The target was a DUF86 domain-containing protein from Actinomycetes. Its binding site was almost entirely helical, with a few hydrophobic side chains set among polar and charged ones, several of them acidic.

The target sequence was: MSRSVRDRLRDIQTAIGKVYEYRRSLVGPHADMALSAVLREIGVIGEAVNSLPEWATTQRSEIPWRQIAAMRNFLVHEYFNIDASVVEDVIVNDLDPLAVAVEAILANVGDSADPPDI

The starting binder was a nanobody, numbered here sequentially and not by an antibody scheme: QVQLQESGGGLVQAGGSLRLSCAASGSISDDIFMGWYRQAPGKQREFVAISFGGSAASAGSVKGRFTISRDNAKNTVYLQMNSLEPEDTAVYYCNVFEDDDIYWGQGTQVTVSA

In silico complex, binder last:
Amino acid sequence: MSRSVRDRLRDIQTAIGKVYEYRRSLVGPHADMALSAVLREIGVIGEAVNSLPEWATTQRSEIPWRQIAAMRNFLVHEYFNIDASVVEDVIVNDLDPLAVAVEAILANVGDSADPPDI
Amino acid sequence: QVQLQESGGGLVQAGGSLRLSCAASGSISDDIFMGWYRQAPGKQREFVAISFGGSAASAGSVKGRFTISRDNAKNTVYLQMNSLEPEDTAVYYCNVFEDDDIYWGQGTQVTVSA
Repeated sequence: MSRSVRDRLRDIQTAIGKVYEYRRSLVGPHADMALSAVLREIGVIGEAVNSLPEWATTQRSEIPWRQIAAMRNFLVHEYFNIDASVVEDVIVNDLDPLAVAVEAILANVGDSADPPDI
Repeated sequence: QVQLQESGGGLVQAGGSLRLSCAASGSISDDIFMGWYRQAPGKQREFVAISFGGSAASAGSVKGRFTISRDNAKNTVYLQMNSLEPEDTAVYYCNVFEDDDIYWGQGTQVTVSA
């Protein structure tokens, strides 16, 4: 079953939102569980990015799309060496800019004239 | 195969600075992760910093003191180490992570004296 480019961009947005939610738990008694949840969502982001067509990603070529797609593999390899500082750097340096870029691409792909609630 | 050439280690007094460099050669893609790890005597190798896609991430123990940077045209990564402390004494290893493959350098000794 195929998914549209819009669906994949929304999957990225949803997954980034979940990383933001799990972020607060990276320090404290549930840190291992929160880190696992963050890695799961980075994996979702990577799969969605890998499925994007070139015409979508080239709209925001400043984003390191291929490295973001590969980031889960790196973080899983370093799972026992990663701390909240590493995840915070990933959020600030990569996920925050990605969220902005995805929103911009969605606006270009999206057809805001449809739905009727206008 | 990827080959790594490290340099810049040495002996320095506490509070001092060193700059490590590591050049990668061979068949490598533009999408590689390059980073630094360290291993103190009797301890496991630990992550220090990684550079990817114009971005960086570092371990909390070195944040604010160590800065990783990269020259993509030369496939070279640098580690600027400031405010060095005796506990930073270790062998520092460069690595490249590409897809599922990891390549390691030989390591360079950094010794910080009181």

All structures and binding effects described here were computed, not measured, and may be mistaken. Each trial made one mutation in the template, meaning the best design up to that point.

The first trial changed Phe97 to Val in the binder's CDR3, where the ring packed against the target's Asn73, Phe74 and His77. The mutation was predicted to be deleterious. No reliable bound arrangement emerged, so the new contacts were unknown. Valine is short and branched, and probably could not cover the surface that the flat ring had spanned.

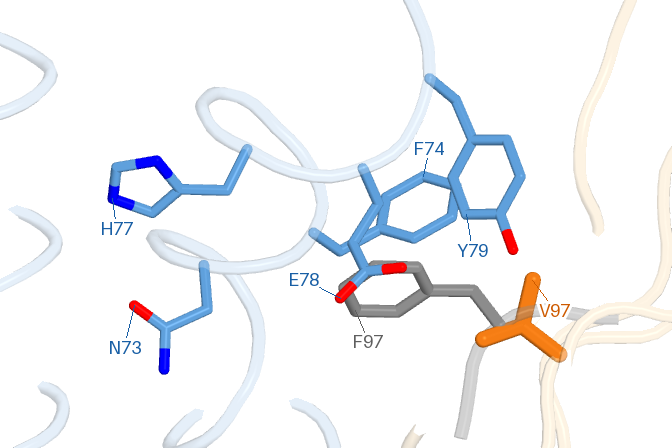
Phe97 to Val, with the old side chain in gray, the new one in orange, and target residues including Asn73, Phe74 and His77 in blue. In every panel, a dashed line is a polar contact in that particular model; a bond that most other predictions lack is treated as absent in the text.

In CDR2, Gly53 lay at the fringe of the interface, just grazing the target's Pro64 and Gln67. Changing Gly53 to Asp was predicted to be neutral. The aspartate packed on Gln67 and formed a backbone hydrogen bond to it, but the template stayed as it was. A polar contact at an exposed edge may gain little over the contact with water that it replaces.

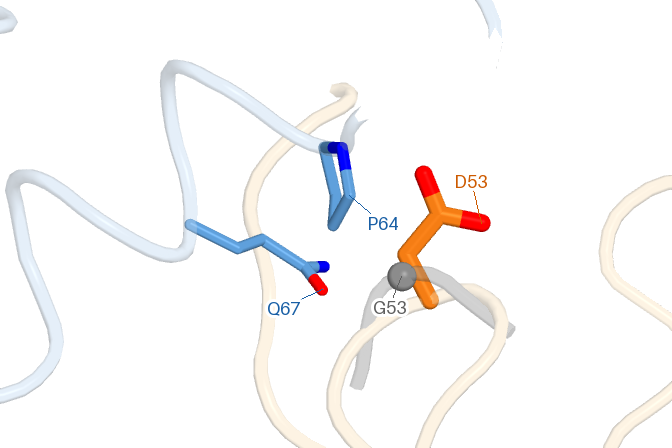
Gly53 to Asp, beside the target's Pro64 and Gln67.

Ala57, also in CDR2, rested its methyl group against the target's Val86 and Asp89. The prediction for Ala57 to Leu was deleterious, and the complex could not be modelled with confidence. A likely reading was that the binder lay too close to the target helix here to admit three more carbons.

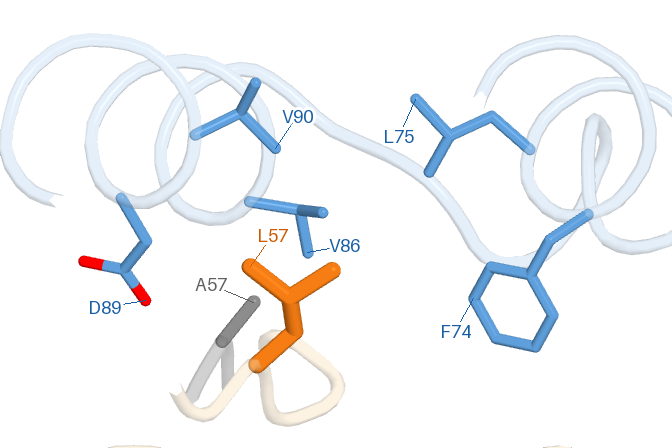
Ala57 to Leu, near the target's Val86, Asp89 and Val90.

The next trial changed Ser55 to Met, replacing a CDR2 hydroxyl that hydrogen-bonded to the target's Asp94. This was predicted to be deleterious, with no dependable placement of the binder. Methionine cannot donate that bond, and its long nonpolar chain was presumably a poor neighbor for a carboxylate.

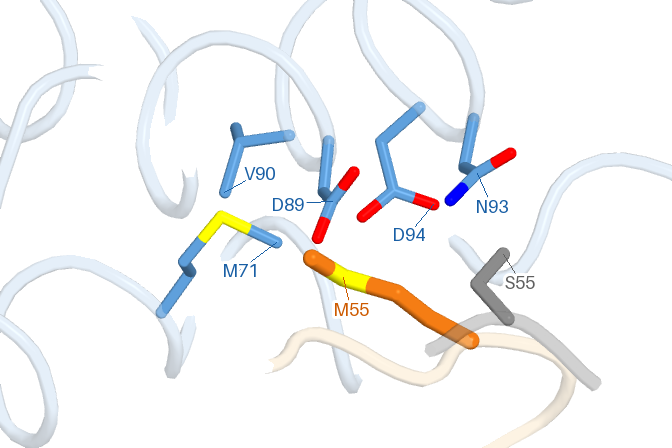
Ser55 to Met, with the target's Met71, Asn93 and Asp94.

In CDR1, Asp31 formed a salt bridge with the target's Arg66 and packed on both Arg66 and Gln67. Lengthening Asp31 to Glu had a neutral predicted effect. Glutamate kept the salt bridge and the packing on Arg66, while its packing on Gln67 was lost, as was that of the binder's Ile102 on the target's His77. The flexible arginine could apparently meet an acid of either length. Aspartate remained in the template.

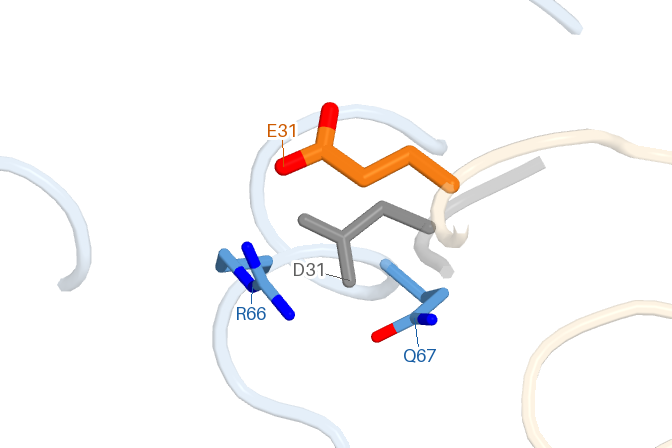
Asp31 to Glu, alongside the target's Arg66 and Gln67.

Another trial changed Ser55 to Leu, again replacing the hydrogen-bond partner of the target's Asp94. The predicted effect was deleterious, and the bound geometry was too uncertain to read. A branched hydrophobic side chain thus fared like the unbranched methionine, suggesting that nonpolar bulk did not suit this spot.

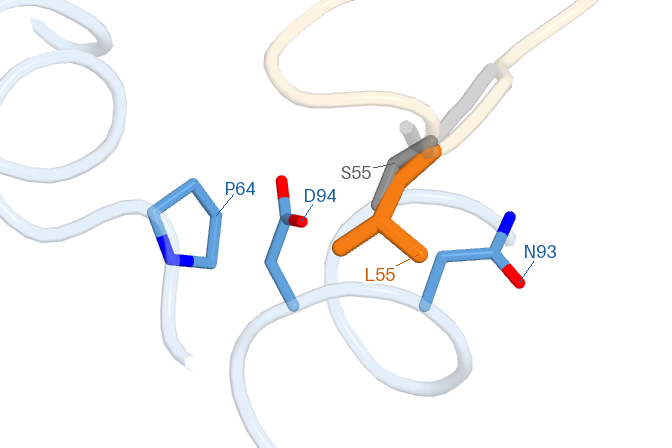
Ser55 to Leu, near the target's Pro64, Asn93 and Asp94.

Changing Ser55 to Asn put an amide in place of the hydroxyl that bonded to the target's Asp94. This mutation was predicted to be neutral and was not adopted. Asparagine kept a hydrogen bond to Asp94, added one to the backbone of the target's Asn93, and packed on that residue. Since asparagine is close to leucine in size, polarity seemed to matter more here than size alone.

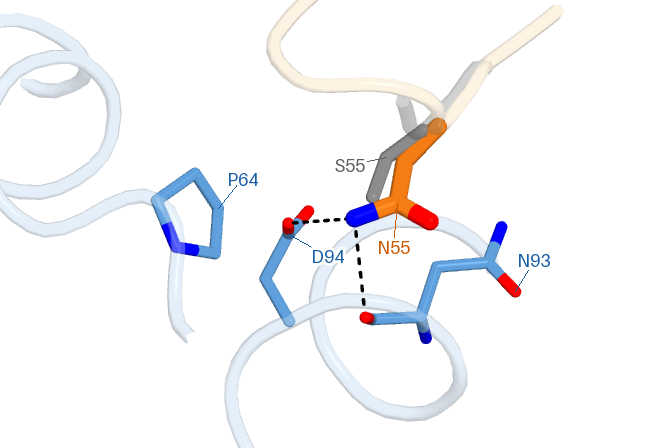
Ser55 to Asn, shown with the target's Pro64, Asn93 and Asp94.

The CDR2 ring of Phe52 lay against the target's Gln67, Met71 and Asp94. Mutating Phe52 to Tyr was predicted to be strongly beneficial, and this design became the template. Tyrosine preserved all of that packing and added hydrogen bonds to the target's Asn93 and Asp94. The likely explanation was that a ring already held in place could deliver a hydroxyl to polar partners with little rearrangement, while still covering the hydrophobic methionine.

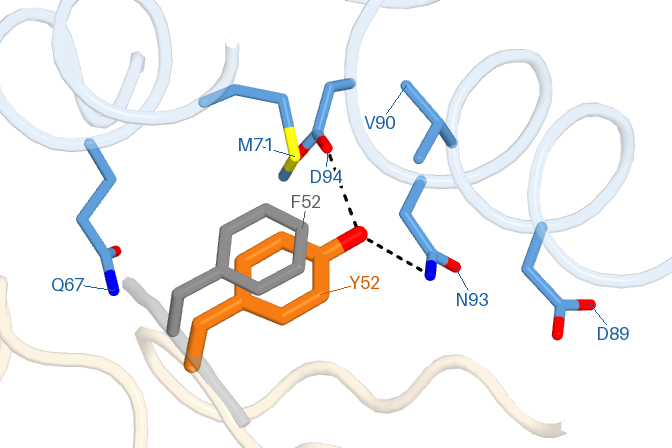
Phe52 to Tyr, among the target's Gln67, Met71, Asn93 and Asp94.

With Tyr52 in place, the next trial changed Ile102 to His in CDR3, where isoleucine had packed on the target's His77. The mutation was predicted to be beneficial, and the template now carried both Tyr52 and His102. Histidine turned to the target's Glu78 instead, packing on it and forming a hydrogen bond. Elsewhere the binder's Asp31 lost its packing on the target's Arg66 and Gln67 but kept its salt bridge. The gain plausibly came from offering Glu78 a donor, which isoleucine could not do.

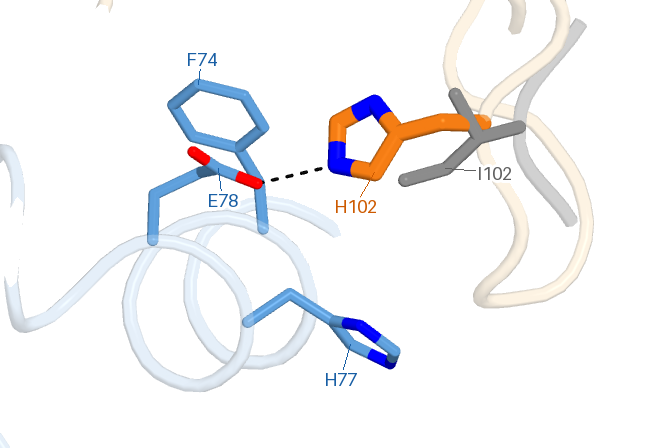
Ile102 to His, by the target's Phe74, His77 and Glu78.

In this template, Tyr52 packed on the target's Met71 and Asp94 and hydrogen-bonded to Asn93 and Asp94. For Tyr52 to Leu, the prediction was strongly deleterious. Leucine only skimmed the surrounding target residues and made neither bond. The binder's Phe33 gained packing on the target's Gln67, and Ser55 regained a bond to Asp94, but these evidently did not make up for losing both ring and hydroxyl.

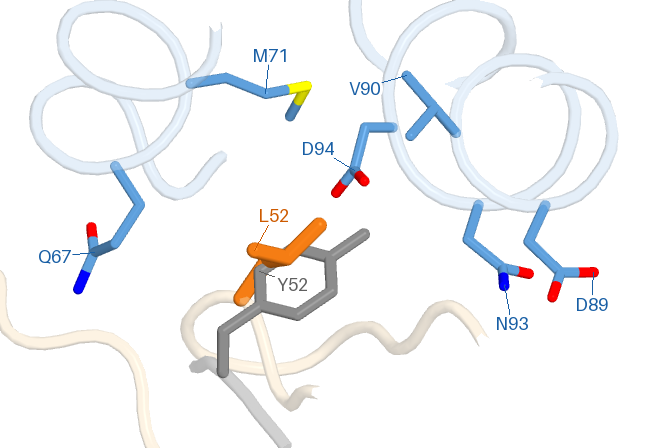
Tyr52 to Leu, with the target's Gln67, Met71, Val90, Asn93 and Asp94.

The binder's Ala57 now packed only on the target's Asp89. Changing Ala57 to Pro was predicted to be strongly deleterious. Proline kept that packing, and some contacts appeared elsewhere, but the binder's Ser55 and Ala56 lost their packing and backbone hydrogen bond, respectively, with the target's Asn93. The binder's Lys63 also lost its bond to the backbone of the target's Ser85. Proline's rigid ring probably distorted a stretch of backbone that itself did much of the binding.

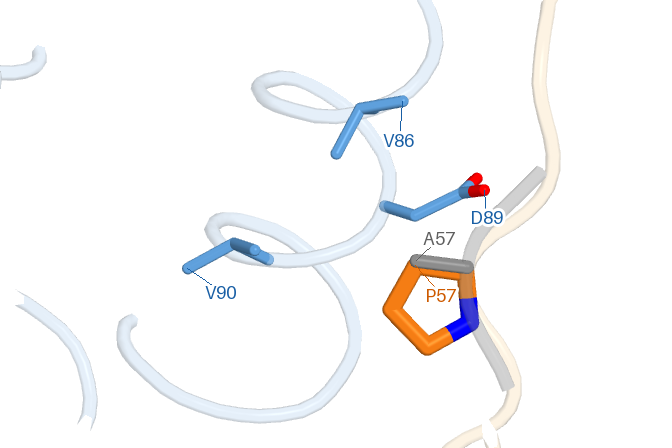
Ala57 to Pro, against the target's Val86, Asp89 and Val90.

The mutation of Tyr52 to Asn exchanged the ring on the target's Met71, and the hydroxyl bonded to Asn93 and Asp94, for a small amide. It was predicted to be deleterious. Asparagine packed on the target's Gln67 and hydrogen-bonded to its backbone, giving up tyrosine's contacts. Polarity alone appeared insufficient, since so short a side chain could not both cover Met71 and reach the polar pair.

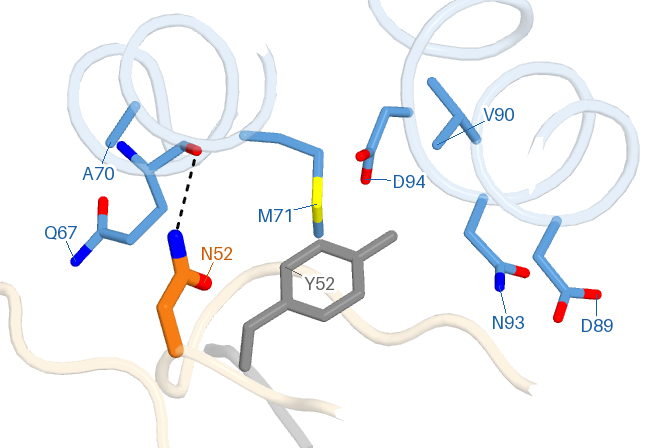
Tyr52 to Asn, near the target's Gln67, Met71, Asn93 and Asp94.

Ser58 in CDR2 made backbone hydrogen bonds with the target's Ser85 and Asp89. A deleterious effect was predicted for Ser58 to Pro. Both bonds disappeared, leaving proline in only faint contact with the target. Farther away, the binder's Phe47 and His102 lost packing on the target's Phe74 and Glu78, respectively, although CDR1 gained contacts. Proline has no backbone NH to donate and restricts the chain, and either feature could have explained the result.

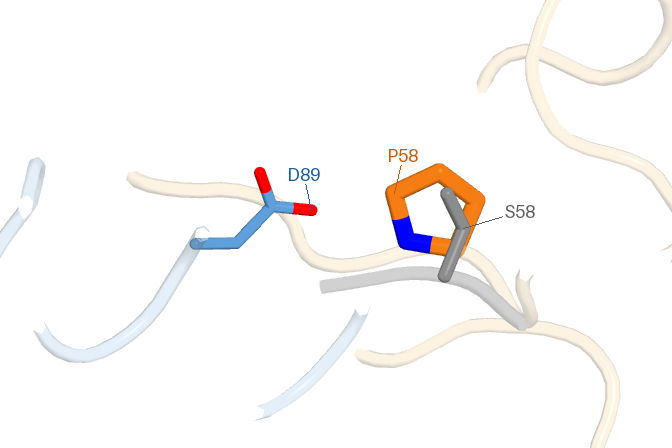
Ser58 to Pro, next to the target's Asp89.

Changing Ser58 to Gly removed the side chain from the same residue whose backbone bonded to the target's Ser85 and Asp89. The prediction was neutral, so serine stayed. Glycine retained both bonds, though the binder's Lys63 lost its bond to the backbone of Ser85. Taken with the proline result, this suggested that the main chain mattered here and the serine hydroxyl contributed little.

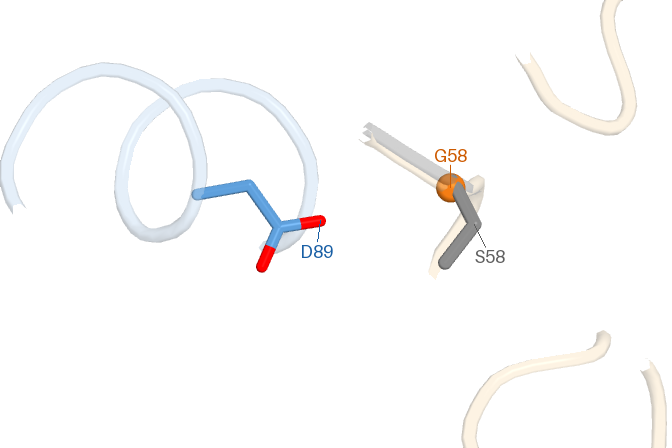
Ser58 to Gly, beside the target's Asp89.

Ile50 in CDR2 packed on the target's Phe74. Shortening Ile50 to Val was predicted to be neutral, and the template was unchanged. Valine still packed on Phe74, so isoleucine's extra carbon seemed dispensable as long as a branched hydrophobic group met the ring.

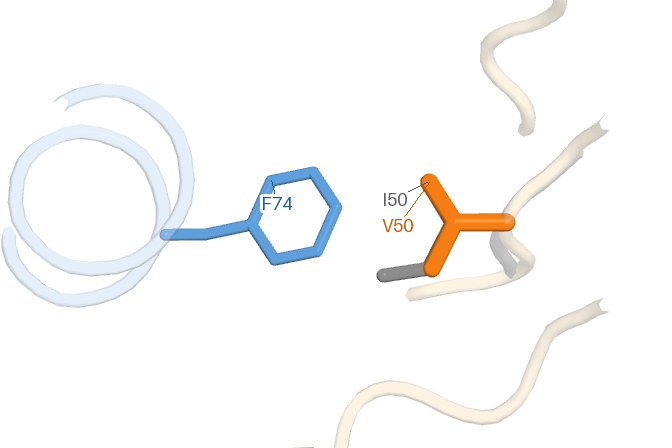
Ile50 to Val, facing the target's Phe74.

The next mutation, Ala57 to Thr, placed a hydroxyl and a methyl on the side chain that packed against the target's Asp89. It was predicted to be deleterious. Threonine kept the packing and gained a hydrogen bond to Asp89, but the binder's Ser58 lost its backbone bonds to the target's Ser85 and Asp89, and Lys63 lost its bond to the Ser85 backbone. The added bulk probably pushed this segment away from the helix. Leucine, proline and threonine are all larger than alanine, so all fitted the idea of a tight space.

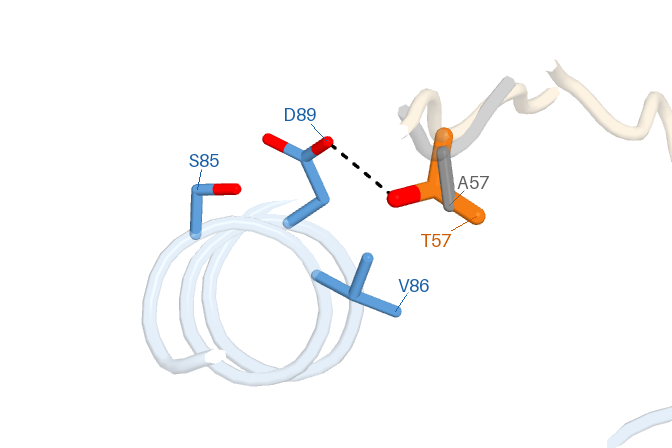
Ala57 to Thr, with the target's Ser85, Val86 and Asp89.

Changing Tyr52 to Trp enlarged the ring that packed on the target's Met71 and Asp94 and bonded to Asn93 and Asp94. This was predicted to be deleterious. Tryptophan packed more widely, adding the target's Gln67 and Val90, and hydrogen-bonded to Asp94, but not to Asn93. Its indole NH probably could not stand in for the tyrosine hydroxyl, which can both donate and accept, and broader packing did not compensate.

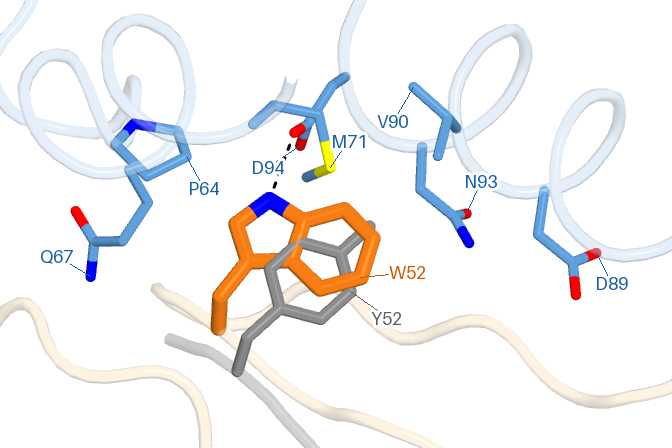
Tyr52 to Trp, among the target's Gln67, Met71, Val90, Asn93 and Asp94.

The best design overall carried two mutations, Phe52 to Tyr and Ile102 to His. It was predicted to be a large improvement on the starting nanobody, although its modelled interface was only moderately certain.

Its sequence was: QVQLQESGGGLVQAGGSLRLSCAASGSISDDIFMGWYRQAPGKQREFVAISYGGSAASAGSVKGRFTISRDNAKNTVYLQMNSLEPEDTAVYYCNVFEDDDHYWGQGTQVTVSA

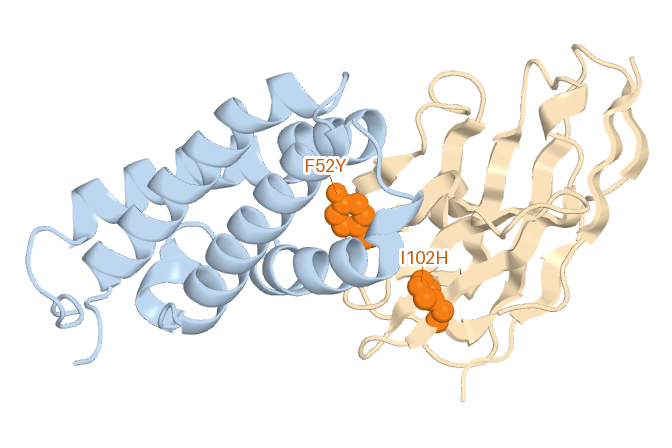
The final complex, with the target in pale blue, the binder in pale orange, and the mutated side chains Tyr52 and His102 as orange spheres.

The predictions favored a binder that covered the target's hydrophobic residues while supplying donors to the acids beside them. At binder position 52 they preferred tyrosine, with its ring on the target's Met71 and its hydroxyl reaching Asn93 and Asp94, over phenylalanine, tryptophan, leucine or asparagine. At position 102 they preferred histidine, bonded to the target's Glu78. Around the target's Phe74, they favored keeping the binder's Phe97 and accepted isoleucine or valine at position 50. Either acid served at position 31, opposite the target's Arg66. The binder's Phe33, Tyr37, Phe47 and Lys63 also contributed modelled contacts, but were never varied.

Along the target helix from Ser85 to Asp94, the predictions favored small binder side chains and an undisturbed backbone: serine or asparagine at 55, alanine at 57, and serine or glycine at 58. They disfavored hydrophobic bulk at 55, larger residues at 57, and proline at 57 or 58, and an added hydrogen bond did not pay when it displaced the backbone bonds next door.